Biochemist: The target is a DUF6881 domain-containing protein from Actinomycetes.

Target sequence: MTTRYYQRVRWLHDDPDDPVLLWAEVVDGWEVRKVDEFVDGHLVWADGEKESESTVLGTAPVPAPEEIAQKPQFLIKLVDRETFERVWQRALASGK

Starting nanobody: QVQLVETGGGLVQPGGSLRLSCTASGYTFSKFYMNWVRQAPGKGLEWLSGISRSGRYTYYVDSVKGRFTISRDNAKNTLYLQMNSLQPDDTAVYFCARDAWPPGLWGLGYWGQGTQVTVSS

Computed backbone of the complex, before any changes:
């Protein structure tokens, strides 16, 4: 049985050089697509075949959403496929 | 190829200090989050500390807060862990780990061979 879900993690910090939103598609516990969103709105992305210079896919199982929710620096929300796909298409269109 | 090499382990008496180093090569060090994890004999991996790409944000598991300090020098491709007030329960193999996820999300990407830290009287 394959499990697939989409999440948005807000990372609480004030460094403009790190992303503030971390979007992920998770399949069977593995990150298969990701988009990092920065405070100025630019996006970087990765999938299993391509990646931008400033981000890559994780190479370990993604922690469960409830584990992420326990960390005070992160605010997690599960999102639907259509929401993730809009962000993904925006990232691809940015030319990165 | 990606390499992470830990050094600085050894035998120390309770209450002592050690400074671990992790030298990275084969990738752009400054673009990745870095972590320290350890494995005590017969136990699983325990995440200890993580650091943002710039080094401005650091995170610790409660058991090491105030005793351990993570830092990085991006010009030298080197990650550090200053360990103070060491106790026998800190005995473990210590690994540095590169992660594409922010500190505290426990992504176990590439990691090194480890360095042994033994705290014993």
């Amino acid at each position: 049985m394959t499990t697939r879900y989409y999440q948005r993690v807000r990372w609480l910090h004030d460094d403009p050089d790190d992303p503030v939103l971390l979007w992920a598609e998770v399949v069977d516990g593995w990150e298969v697509r990701k988009v990092d969103e920065f405070v100025d709105g630019h996006l970087v992305w990765a999938d299993g075949e391509k990646e931008s210079e400033s981000t890559v896919l994780g190479t370990a199982p993604v922690p469960a959403p409830e584990e992420i929710a326990q960390k005070p620096q992160f605010l997690i929300k599960l999102v639907d496929r259509e929401t993730f796909e809009r962000v993904w298409q925006r990232a691809l269109a940015s030319g990165k | 190829q990606v390499q992470l090499v830990e050094t600085g382990g050894g035998l120390v008496q309770p209450g002592g200090s050690l400074r671990l180093s992790c030298t990275a090569s084969g990738y752009t060090f400054s673009k990745f989050y870095m972590n320290w994890v350890r494995q005590a004999p017969g136990k699983g991996l325990e995440w200890l500390s993580g650091i943002s790409r710039s080094g401005r944000y650091t995170y610790y598991v409660d058991s090491v807060k105030g005793r351990f300090t993570i830092s990085r020098d991006n010009a030298k491709n080197t990650l550090y862990l200053q360990m103070n007030s060491l106790q026998p329960d800190d005995t473990a193999v210590y690994f540095c780990a590169r992660d594409a996820w922010p500190p505290g999300l426990w992504g176990l990407g590439y990691w090194g061979q480890g360095t042994q830290v033994t705290v014993s009287s």

Structural biologist: All structures and binding effects here are computed, and none has been tested experimentally.

Biochemist: What does editing the binder's Lys31 to Val, in CDR1, do?

Structural biologist: Predicted affinity decreases sharply. Lys31 lies against target Glu53 and hydrogen-bonds to its backbone. Valine's side chain cannot make that bond, and the variant finds no reliable binding position.

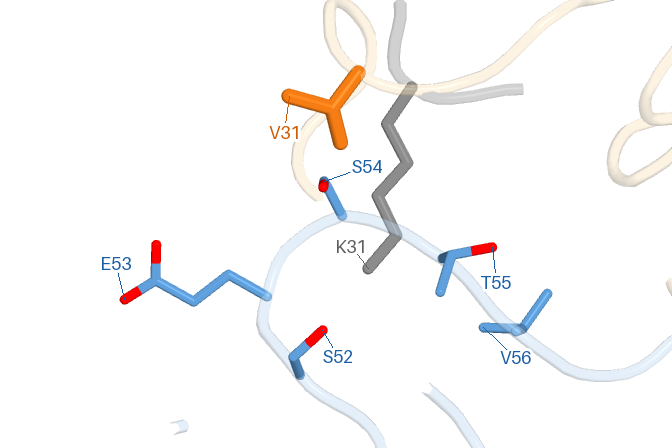
Lys31 to Val near target Glu53, with the old side chain gray, the new orange and target residues blue. Dashes in these pictures mark polar contacts in a single prediction; a bond that most other predictions lack is treated as absent in the text.

Biochemist: And Leu105 to Ile, in CDR3?

Structural biologist: The ranking hardly moves, so the starting design stays. Isoleucine keeps target Ile68 and Phe74 and adds Pro63, while binder Trp101 loses target Ala60 and Pro61, perhaps an even trade.

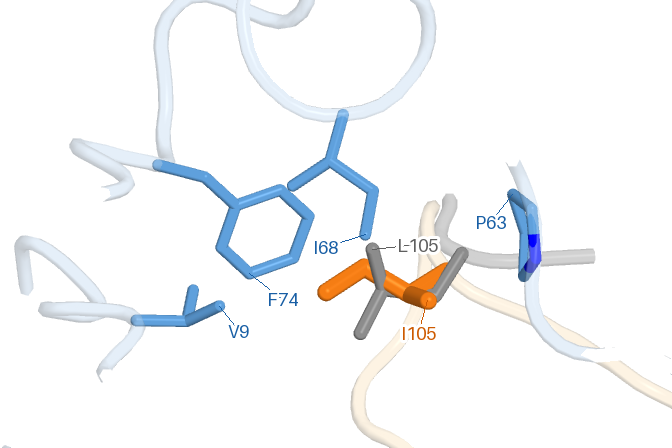
Leu105 to Ile near target Pro63, Ile68 and Phe74.

Biochemist: What about Lys31 to Val, Tyr57 to Ile and Pro102 to Asn together?

Structural biologist: This variant ranks higher and becomes the incumbent. In CDR2, Ile57 trades tyrosine's bonds to target Asp14 for packing against Trp11 and Asp18. Asn102 keeps target Trp11 and Phe74 but loses Leu22. Val31 touches target Ser54, and its earlier penalty apparently depends on context.

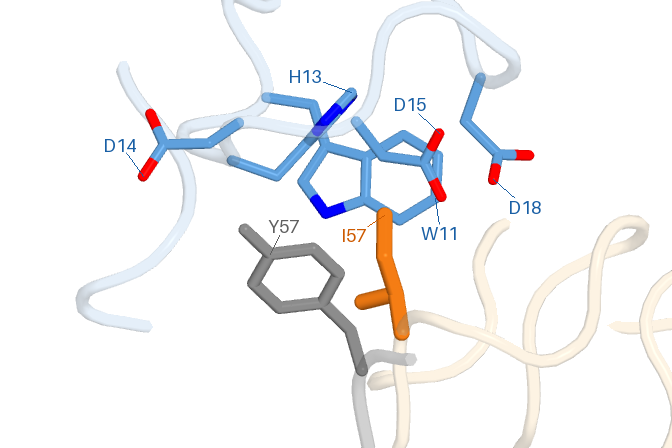
Tyr57 to Ile near target Trp11, Asp14 and Asp18.

Biochemist: Ser54 to Asp, Asn102 to Met and Leu105 to Val?

Structural biologist: The variant is predicted to bind far more weakly, with no dependable placement. Binder Ser54 bonds to target Asp15 and Asp18, which would probably repel an aspartate. Valine may also fall short of leucine's target partners Ile68 and Phe74.

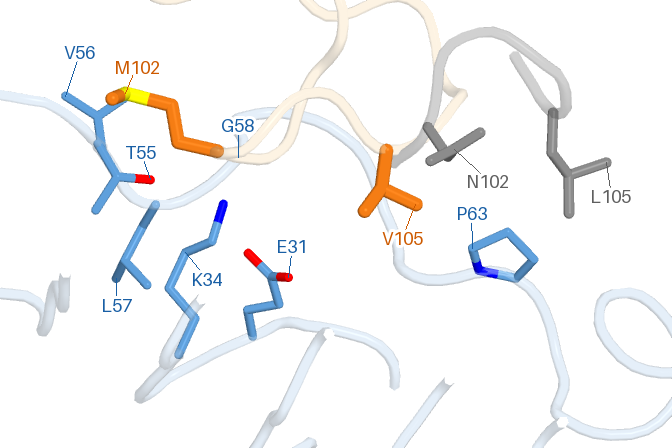
Leu105 to Val and Asn102 to Met, overlaid on the earlier pose, near target Lys34, Val56 and Pro63.

Biochemist: How do Phe32 to Tyr and Gly104 to Pro fare?

Structural biologist: The modelled interface improves, and both carry forward. The binder shifts: Pro104 meets target Trp11, whereas glycine only grazes Lys71 and Gln73, and Tyr32 eases off target Val56. Binder Tyr33 gains a bond to target Asp18 as binder Ser52 and Ser54 lose theirs. Proline may stiffen CDR3, but neither edit is isolated.

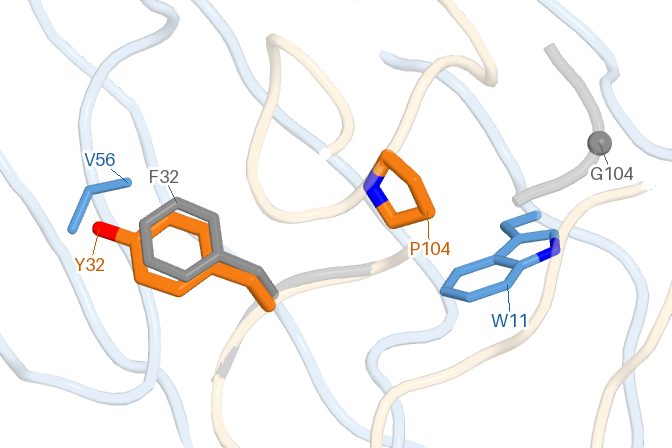
Gly104 to Pro and Phe32 to Tyr near target Trp11 and Val56, with the old binder overlaid on the new pose.

Biochemist: Arg53 to His with Pro103 to Leu?

Structural biologist: The predicted effect is negative. His53 hydrogen-bonds to target Asp18 but lacks arginine's salt bridge. Leu103 keeps target Leu22 and exchanges Pro19 and Asp36 for Phe74. Binder Asn102 also loses backbone bonds to target Lys34 and Thr55, so either edit could be responsible.

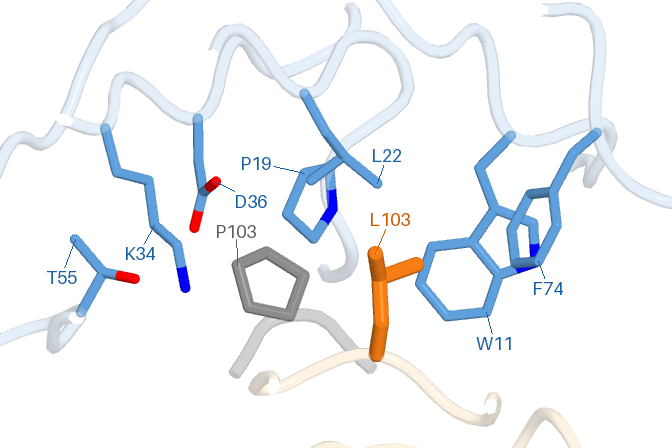
Pro103 to Leu near target Pro19, Leu22 and Phe74.

Biochemist: Tyr32 to Arg, Arg56 to Pro and Asn102 to Ser?

Structural biologist: That ranks far lower, and no convincing complex forms. Proline cannot replace Arg56's salt bridges to target Asp15 and Asp17. Tyr32 barely reaches the target and Asn102 bonds through its backbone, so their part is less clear.

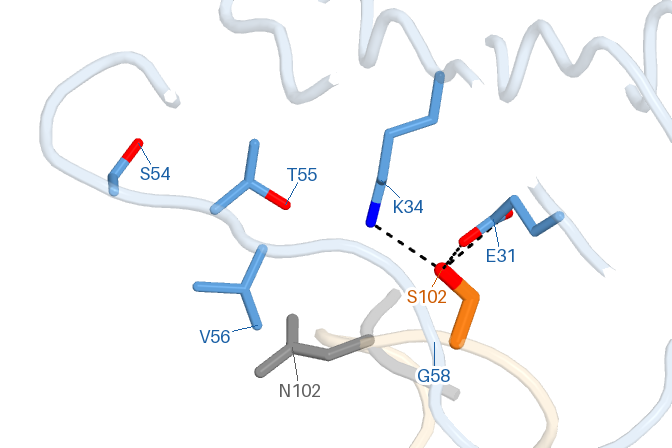
Asn102 to Ser near target Lys34, Thr55 and Val56.

Biochemist: What of Arg56 to His and Ile57 to Leu?

Structural biologist: Predicted affinity falls steeply, leaving the pose uncertain. Mostly neutral histidine probably cannot sustain those salt bridges, and leucine's different branching may disturb the fit against target Trp11 and His13.

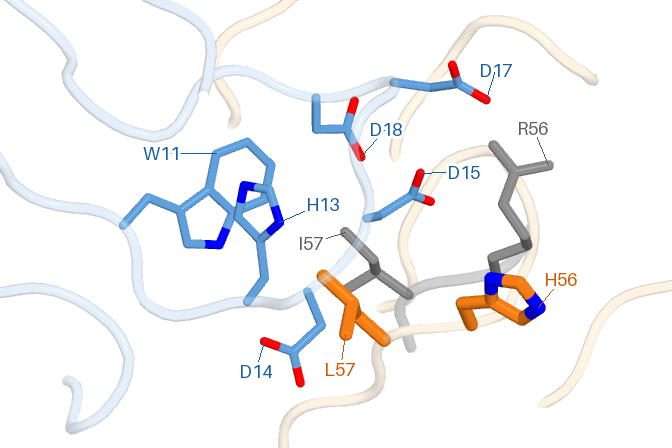
Ile57 to Leu and Arg56 to His near target His13, Asp15 and Asp17.

Biochemist: Val31 to Leu and Tyr33 to His?

Structural biologist: The modelled interface deteriorates greatly. Yet Leu31 gains contact with target Ser54, and His33, like tyrosine, touches target Trp11 and bonds to Asp18. Binder Trp101 loses its bond to target Ala60, and binder Pro103 leaves target Asp36, but this hardly explains so large a drop.

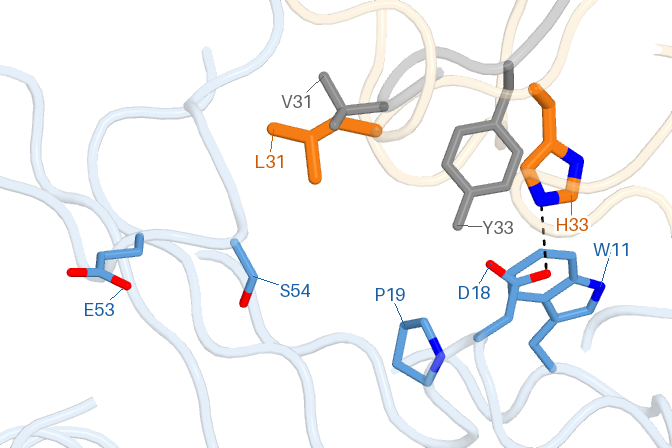
Tyr33 to His and Val31 to Leu near target Trp11, Asp18 and Ser54.

Biochemist: Tyr33 to Phe, Trp101 to Gly and Pro103 to Ser?

Structural biologist: This variant is predicted to bind more tightly and takes over as incumbent. Phe33 keeps target Trp11 without the Asp18 bond, Gly101 gives up tryptophan's packing along the target loop from Gly58 to Pro63, and Ser103 moves to target Trp11. The pose shifts, with binder Ser52 now reaching target Trp11 and Asp18. A smaller, more flexible CDR3 may let the binder reseat.

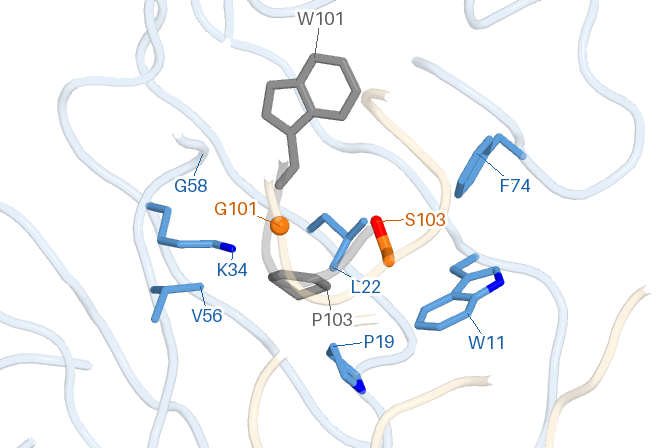
Pro103 to Ser and Trp101 to Gly near target Trp11, Val56 and Gly58.

Biochemist: What happens with Tyr32 to Phe, Asn102 to Pro and Ser103 to Pro?

Structural biologist: Predicted affinity decreases. Phe32 lacks the hydroxyl that bonds to target Glu51. In a shifted pose, Pro102 swaps asparagine's bonds to target Lys34, Asp36 and Thr55 for packing against Trp11, Leu22 and Phe74. Pro103 trades target Trp11 for a backbone bond to Gln73. The new contacts apparently don't repay the lost ones.

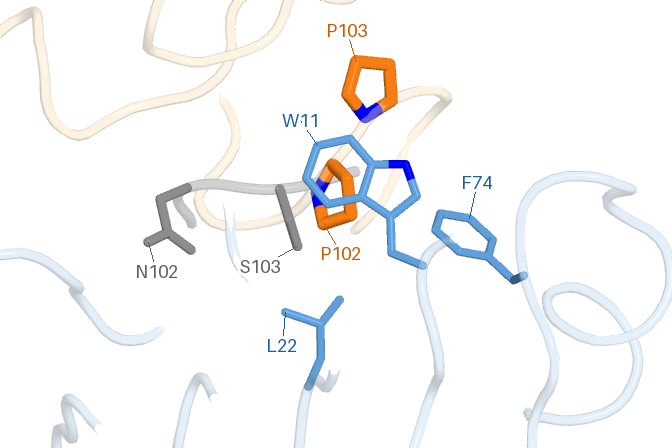
Asn102 to Pro and Ser103 to Pro near target Trp11, Leu22 and Phe74, with the old binder overlaid on the new pose.

Biochemist: Val31 to Lys, Tyr32 to Phe and Ile57 to Ser?

Structural biologist: The predicted effect is strongly negative. Lys31 only brushes target Val56, where valine packs, and the Glu51 bond goes again. Ser57 bonds to target Asp15 but abandons Trp11, His13 and Asp18, probably being too small to span them.

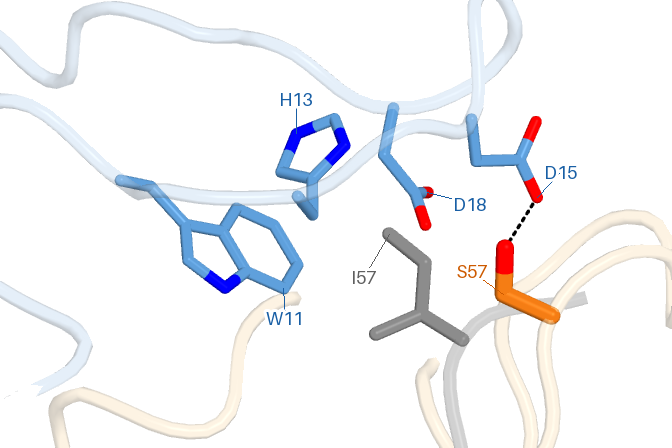
Ile57 to Ser near target Trp11, His13 and Asp15.

Biochemist: And Val31 to Lys, Tyr32 to Phe and Asn102 to Pro?

Structural biologist: It ranks much lower. Lys31 forms a salt bridge with target Glu51 as Phe32 loses its bond there, but Pro102 merely skims target Lys34, Asp36 and Thr55. Proline cannot donate hydrogen bonds, so it likely suits this polar patch poorly.

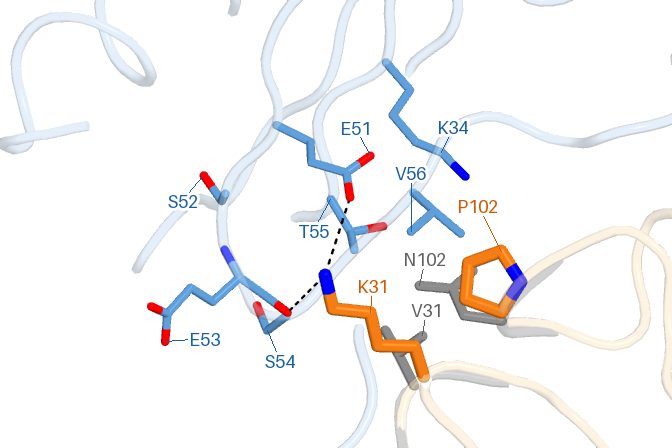
Val31 to Lys and Asn102 to Pro near target Lys34, Glu51 and Thr55.

Biochemist: Asn102 to Arg alone?

Structural biologist: Binding is predicted to be far weaker. Arginine lies along target Thr55 and Val56 and bonds to the target's Ser54 backbone, but asparagine's hydrogen bonds vanish. This single edit suggests that the site needs a compact polar group.

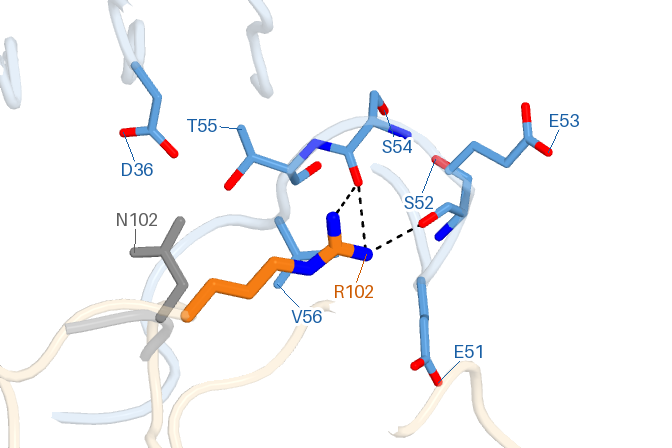
Asn102 to Arg near target Asp36, Ser54 and Thr55.

Biochemist: Tyr59 to His, Arg98 to His and Ser103 to Gly?

Structural biologist: Predicted affinity drops heavily, with no trustworthy pose. In the incumbent, Tyr59 bonds to target Trp11, Ser103 rests against it, and Arg98 bonds to target Thr59. The shorter replacements may not reach, though their effects cannot be separated.

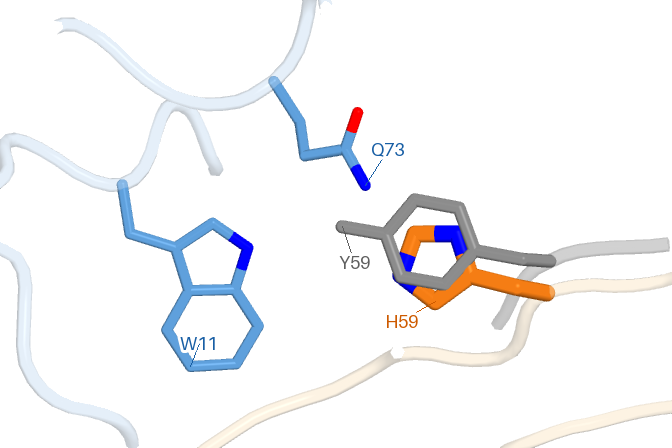
Tyr59 to His near target Trp11 and Gln73.

Biochemist: Gly109 to Asp, in CDR3?

Structural biologist: Predicted affinity increases, and the edit stays. Glycine has no stable target contact, whereas aspartate hydrogen-bonds to target Thr59, plausibly reinforcing binder Arg98 and Ala100 there.

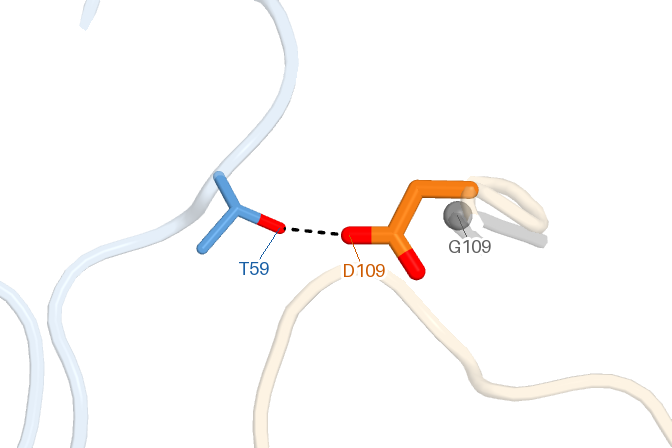
Gly109 to Asp near target Thr59.

Biochemist: Which design is best overall?

Structural biologist: That variant, which ranks far above the start and has a confidently predicted interface. It carries Val31, Tyr32, Phe33, Ile57, Gly101, Asn102, Ser103, Pro104 and Asp109.

Final sequence: QVQLVETGGGLVQPGGSLRLSCTASGYTFSVYFMNWVRQAPGKGLEWLSGISRSGRITYYVDSVKGRFTISRDNAKNTLYLQMNSLQPDDTAVYFCARDAGNSPLWGLDYWGQGTQVTVSS

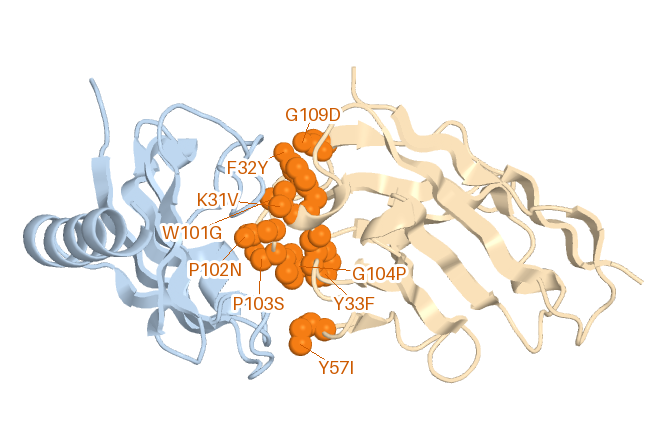
The final complex, with the target pale blue, the binder pale orange and side chains changed from the start as orange spheres.

Biochemist: So what does this target want from a binder?

Structural biologist: The predictions favor surrounding target Trp11 with the binder's hydrophobic Phe33, Ile57 and Pro104, plus a hydrogen bond from Tyr59. The target's acidic Asp15, Asp17 and Asp18 suit positive Arg56 and small polar Ser52 and Ser54 on the binder, while target Glu51 suits Tyr32's hydroxyl. Single edits give the clearest support to Asn102, facing target Lys34, Asp36 and Thr55, and Asp109, facing target Thr59.

In this pose, the predictions disfavor arginine at binder position 102. Combined edits also argue, less certainly, against proline there, an acid at 54, losing the charge at 56 and a small side chain at 57.